The starting design was an antibody Fv, modeled against a cupin from Halobacteriales with both its heavy and light chains touching the target.

Target sequence: MKHIAIDDVREDPHPMGVNQDRRPVTDALNAEDVTVVRFDLSPGEQFSGGLHTHHDQEEVFYIVEGTATFDVGPEPDEDHAEGHASERPETEAVEVFAGEVIRFPPGQFQCGRNRSDGQVVGLAIAAPDSRHDWEALESFAPCSECDGITSHGVREPDDGMVVYCNVCGNELQVA

Starting design: VH: DVQLQESGPSLVKPSQTLSLTCSVTGDSVTNLAWSWIRKFPGNRLEYMGYVLKKGSTRYNPSLKSRISITRDTSKNQYYLDLNSVTTEDTATYYCANILGEYWGQGTLVTVSA VL: DIVLTQSPATLSVTPGNSVSLSCRASQSVLSVVHWYQQKSHESPRLLIKYAYILESGIPSRFRGRGRGTRFRLSINSVETEDFGMYFCQQNHKMRHTFGGGTKLEIK

The predicted pose of the binder on its target:
């Protein structure tokens, strides 16, 4: 067994700079079957770089402090009753208060953020697996070569994270 | 409005090069990424390749070194060259932008002796 | 190569009824699947992108769903203008392939 204070886990800020106080508890515990990350978000920060999903995992957020706002995409296994004329999945804003949880099945796009004027502390839990399979991650972002919002994948070379357009292969620059 | 028009020969002999032109109006050829798609007899569609805004190309591996996609910004056109054609290359050829938002009318090309 | 298998090959329907068209990928393509309509003597027309995002100008009776390897296009209350061919396409990891198509015809 392993026992550690999360505040002693080294910060691992998001590669795109959308959060700073990100603590990968999974690695500190040598967890094998579950991903656990604690976030402490300042006003305007986000849990993720943008609207995304993990096709290989479900994800649960437990909000410990403050109120988080999640932009939530449609369920992938249901017919959508209304069409969208947008370049990306249409989302609903869902507020998640301290003491509450929200779950995203594989394939449901989401992006959580701090739209409040205080801190948001949340615990992200994903399973199965203690590491994200970057091959199963999908996000929506602008592609300058396609001149539109396109689906993007992620790969993790030795030098860090690369986000690329699934349509044309153009690589999105990460700060 | 963006409009696309294919032009070129309707008949090409085996072993020759099939050359098609796509004329773009309503936007600059450098403002979008452009593709070629073909439809065989029997309603099978095949994605042939594309040219990006920056000029880079990517081709269907099944066409390998037979295919070339180029563009001419002064004429606002982009082109398909398919080398060493056989009767199996008989199809209706379409130009389109990479996202499939705009399509040409299609041009039937028959490869026959 | 990623193979897209569409079924049924032909679907006969009376206008006013609803239908569902299937597209199955030989391996996961995430949500990177698009649907096209092609009527007789016309060019393909983009209907739905990325599994369920409706293209501008397309009627809301067209709906999509799916992820990974299984995708569906639904047409709620088919109209006479909807008859023709329907193709799915994927471009996961810049690999661009089409399905074999489903012909929607009047019953």

Numbering runs sequentially along each chain. Binder residues are labeled heavy or light, and all others belong to the target. Every structure and every effect on binding here was a computational prediction, not a measurement.

The heavy chain loops lay against S144–D147 and V167–C168, while light CDR-L3 followed N166–G169. Light CDR-L1 met H55 and E138, CDR-L2 rested on F140 and its surroundings, and light framework residues reached the P76–A81 loop.

Carrying light S31→H + light H96→Q, the first variant was probably a far weaker binder than the start, which remained the working design. No reliable pose emerged. Light S31 had hydrogen-bonded to E138, and light H96 had lain against V167 and bonded to its backbone. A bulky ring at the first site or loss of the ring at the second could have been responsible.

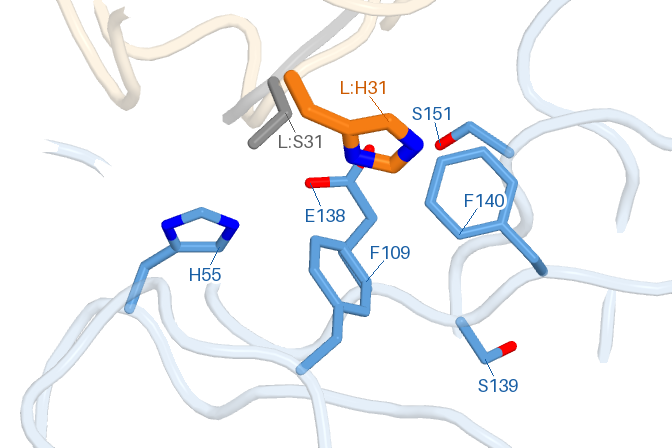
Light S31→H overlaid on the earlier pose near H55, F109 and E138, with the old side chain gray, the new one orange and target residues blue. Only one of the repeated predictions is pictured each time, with dashes for its possible hydrogen bonds; the description keeps to bonds found in a majority of the models.

With light L54→R + light H92→Y in round 2, binding was likely to be better. In CDR-L2, a simple contact with G83 became a hydrogen bond to its backbone. In CDR-L3, light H92 had only grazed N166, whereas the tyrosine hydrogen-bonded to E135. Both new side chains could donate hydrogen bonds, which plausibly suited this acidic target and outweighed a lost backbone bond from light G66 to P76. The pair entered the working design.

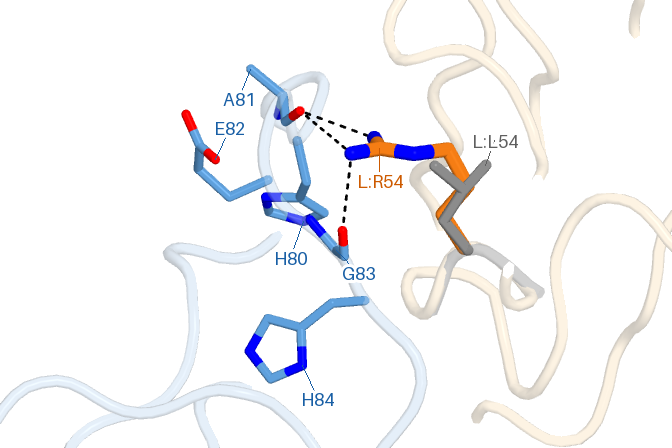
Light L54→R beside target residues H80–H84.

What light Y50→L + light R54→Y produced in round 3 was weaker predicted binding, and neither was kept. The leucine still touched F140, T150 and S151, though without an aromatic ring. The new tyrosine leaned on R88 instead of bonding to G83, and light R67 lost its hydrogen bond to P106. Losing the ring, the positive charge or both may have mattered.

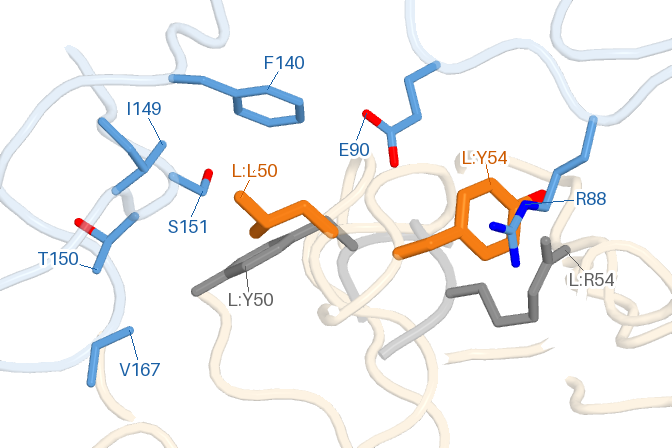
Light Y50→L + light R54→Y among R88, F140, T150 and S151.

Round 4 modeled light N91→W + light Y92→N, which appeared to impair binding and was dropped. The tryptophan touched V167 just as light N91 had, while the new asparagine gave up the bond to E135 and scarcely reached N166. Light K93 and light M94 both lost their backbone bonds to N166, suggesting that CDR-L3 had been nudged out of register.

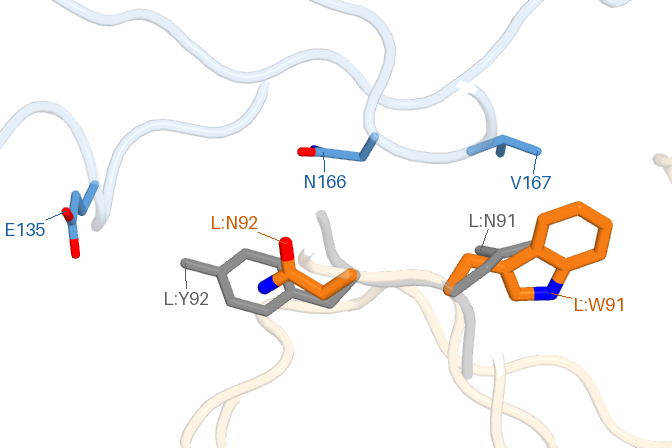
Light N91→W + light Y92→N with E135, N166 and V167.

Carrying heavy A33→Y + heavy L52→W, the round 5 variant was probably a much weaker binder than the working design. It could not be placed with confidence and was set aside. Heavy A33 in CDR-H1 had just brushed E145, and heavy L52 in CDR-H2 had rested on E145 and C168. Two large rings may have overfilled that space.

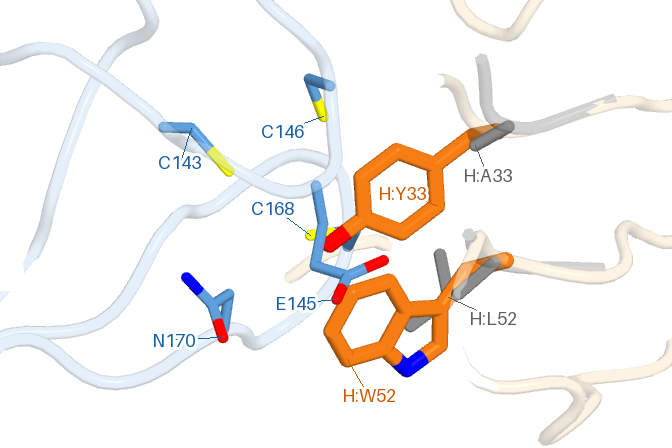
Heavy A33→Y + heavy L52→W overlaid on the earlier pose near E145, C146 and C168.

With heavy I98→F + light Y50→D in round 6, binding was likely to be far poorer, so the working design stood. In CDR-H3, phenylalanine kept the isoleucine's contacts with C146, V167 and C168. The aspartate retained F140 but lost T150 and S151, and heavy Y50 came away from C168. A short, charged side chain seemed ill suited to the F140 patch, although it was not tested alone.

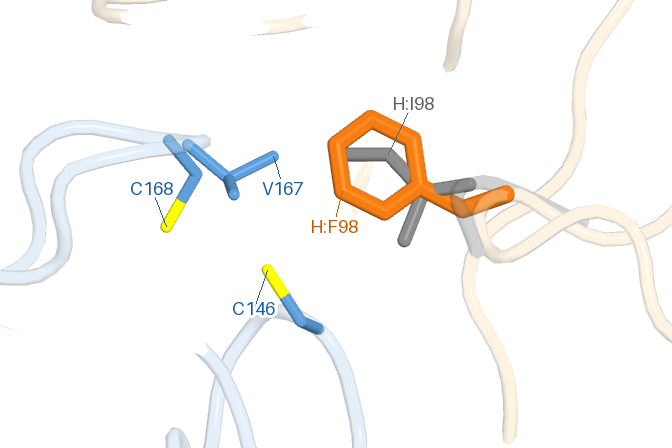
Heavy I98→F against C146, V167 and C168.

In round 7, light R54→N + light H96→L gave much weaker predicted binding and was discarded. There was no dependable pose to inspect. The replacements removed the arginine that had bonded to G83 and the histidine that had bonded to V167. As in round 1, loss of light H96 coincided with loss of the pose, hinting that it anchored CDR-L3.

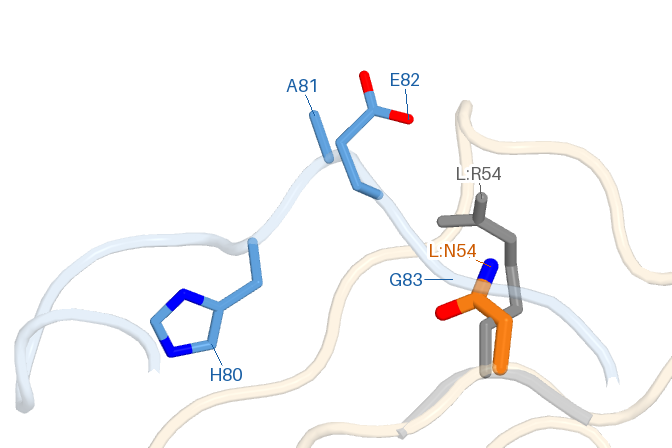
Light R54→N overlaid on the earlier pose beside H80–G83.

Modeled in round 8, heavy A33→P + light Y50→V appeared to impair binding severely and was not kept. Proline turned a glancing contact with E145 into packing on E145 and C146, but heavy K53 lost a salt bridge to D147. Valine touched F140 without reaching T150 or S151, so even a nonpolar substitute left part of the tyrosine's patch uncovered.

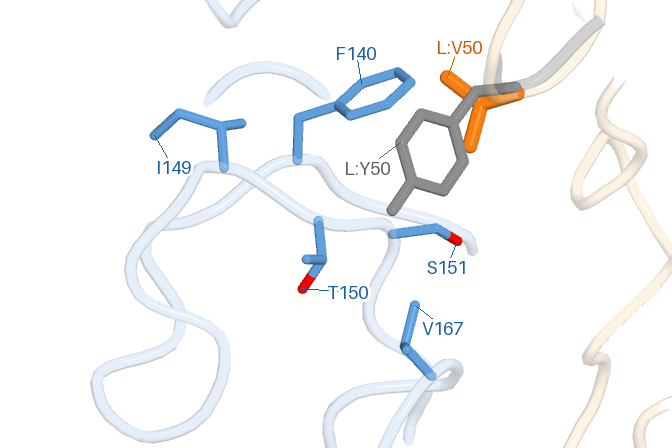
Light Y50→V near F140, T150 and S151.

Carrying heavy I98→R + heavy L99→S, the round 9 variant was probably a weaker binder and went no further. Both original residues had covered C146 and V167. The arginine kept those contacts but lost C168, while the serine turned to hydrogen-bond with D147. Heavy K53 lost its links to the E145 backbone and the D147 charge. New polar bonds apparently did not repay the lost nonpolar packing and the rearrangement around it.

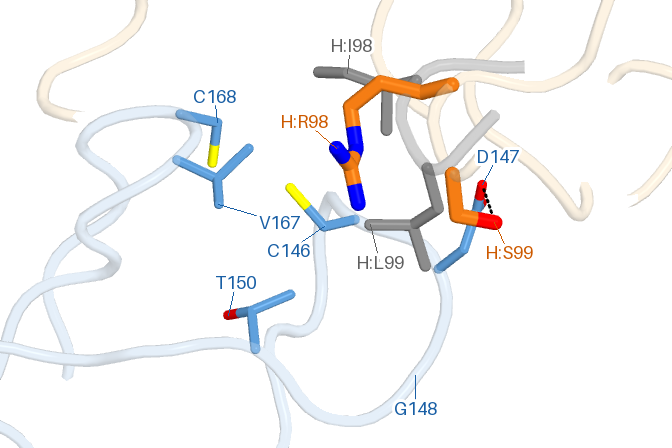
Heavy I98→R + heavy L99→S with C146, D147, V167 and C168.

With heavy K53→Y + light R54→N in round 10, binding was likely to be much poorer, and the pair was dropped. The Fv adopted a different pose. Heavy K53 had bonded to S144, E145 and D147, whereas the tyrosine sat by P43, G44, R115 and D117. The asparagine found no lasting partner in place of G83. Removing two positive charges may have loosened the original hold on this acidic surface.

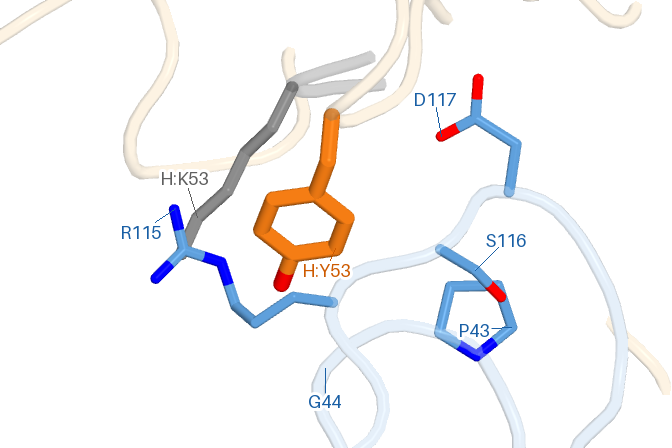
Heavy K53→Y near P43, G44, R115 and D117, with the old binder laid onto the new pose.

The result of heavy I98→V + light I53→K in round 11 was far weaker predicted binding, and neither was retained. No trustworthy pose was found. Heavy I98 had covered C146, V167 and C168, and light I53 had touched P89 and F140. Shortening one nonpolar contact while putting a charge into another could explain the decline.

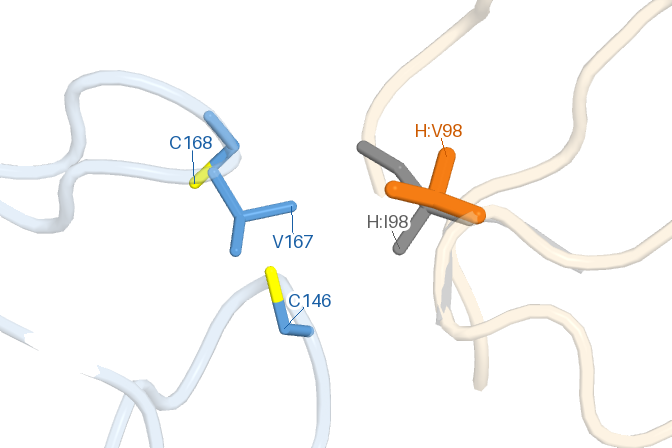
Heavy I98→V overlaid on the earlier pose by C146, V167 and C168.

Round 12 modeled heavy Y50→S + light S31→R, which appeared to weaken binding and left the working design unchanged. Heavy Y50 had packed against C168 and bonded to its backbone. The serine made no steady contact, though heavy R58 took over the bond. The new light arginine reached H55, P76 and G107 and kept the backbone bond to E138, but lacked the serine's side-chain bond there. Its extra reach apparently did not offset the losses.

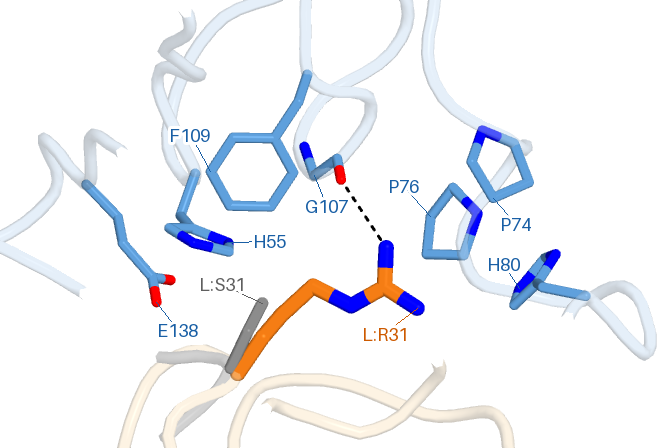
Light S31→R among H55, P76, G107 and E138.

Carrying heavy L99→I + light L30→Y, the round 13 variant was probably a far weaker binder and was set aside. Isoleucine kept C146 but lost V167. In CDR-L1, tyrosine kept H55 and A136 and traded E138 for a bond to the E135 backbone. Meanwhile, light R67 left H55 and light Y92 lost E135, suggesting that the larger ring had displaced its neighbors.

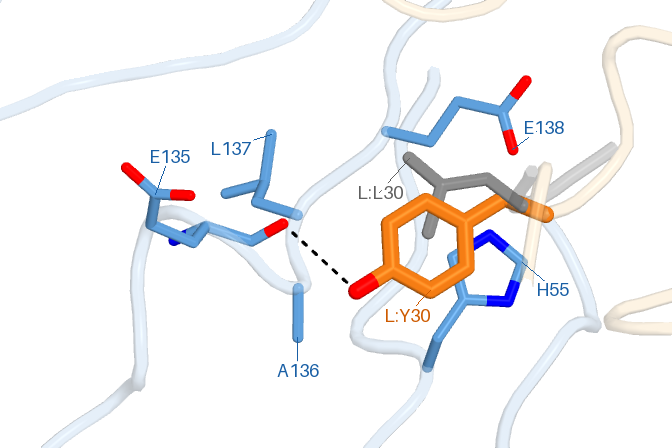
Light L30→Y with H55, E135, A136 and E138.

With light Y52→W + light M94→Q in round 14, binding was likely to be better, and both joined the working design. Light Y52 had touched only P74, whereas tryptophan spread across G73, P74, E90, T91, F109 and F140. Glutamine preserved the methionine's backbone bond to N166 and its packing on C168 and G169, and its amide added bonds to the C165 and N166 backbone. Light R54 also gained a salt bridge to E90. A better-filled hollow and newly paired backbone groups could each have contributed, despite heavy Y50 losing its bond to C168.

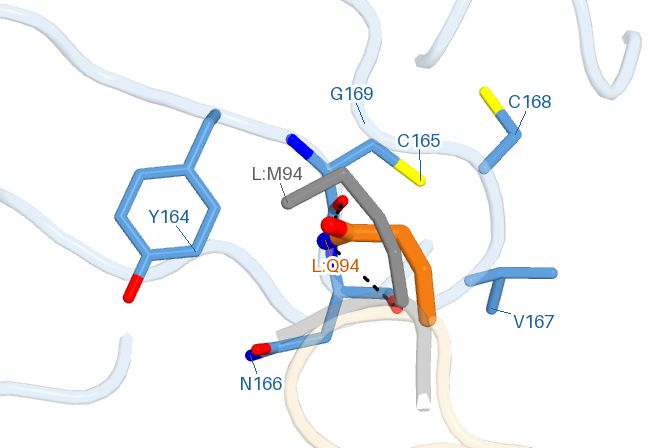
Light M94→Q along Y164–G169.

In round 15, heavy L99→F + light Y50→I yielded much weaker predicted binding than the updated working design and was dropped. Phenylalanine kept V167 but exchanged C146 for T150. Isoleucine held F140 and T150 but missed S151, and light W52 slipped off G73 and E90. The changes seemed to disturb the packing shared by CDR-H3 and CDR-L2.

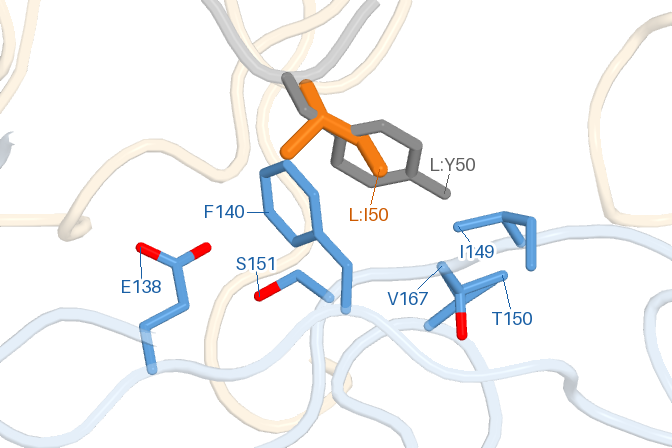
Light Y50→I near F140, T150 and S151.

The best design was therefore that of round 14, carrying light Y52→W + light L54→R + light H92→Y + light M94→Q. It had a confidently modeled interface and was predicted to bind far better than the start.

Final design: VH: DVQLQESGPSLVKPSQTLSLTCSVTGDSVTNLAWSWIRKFPGNRLEYMGYVLKKGSTRYNPSLKSRISITRDTSKNQYYLDLNSVTTEDTATYYCANILGEYWGQGTLVTVSA VL: DIVLTQSPATLSVTPGNSVSLSCRASQSVLSVVHWYQQKSHESPRLLIKYAWIRESGIPSRFRGRGRGTRFRLSINSVETEDFGMYFCQQNYKQRHTFGGGTKLEIK

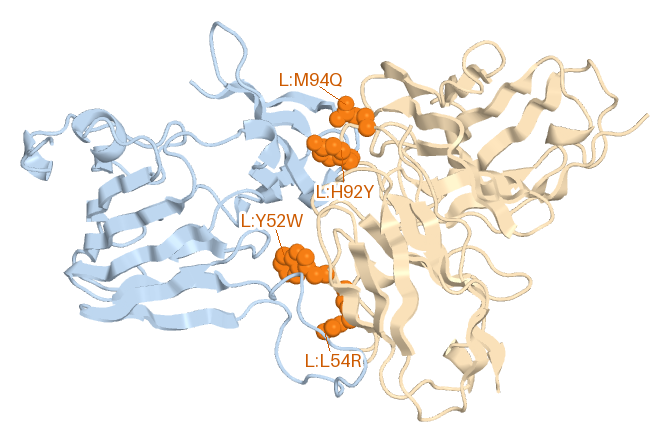
The whole final complex, with the target pale blue, the binder pale orange and side chains that differ from the start as orange spheres.

Because replacements always came in pairs, preferences at single positions remained inferences. The predictions favored aliphatic heavy I98 and heavy L99 over C146 and V167, tyrosine at light 50 across F140, T150 and S151, and a broad tryptophan at light 52 among P74, F109 and F140. Along the C165–V167 backbone, they favored the hydrogen bonding of light Q94 and light H96. Positive side chains suited the acidic rim, with heavy K53 at D147 and light R54 at E90, and a small light S31 suited E138. Light Y92 came with an improvement, but its bond to E135 was absent from the final model.

The predictions argued against shrinking or charging light Y50, replacing light H96, removing those positive charges, or putting polar side chains at heavy 98 and 99. Large rings at light 30, light 91, heavy 33 and heavy 52 also accompanied weaker predicted binding. Overall, they favored adding contacts from CDR-L2 and CDR-L3 while leaving the existing nonpolar packing and the CDR-L3 backbone pairing intact.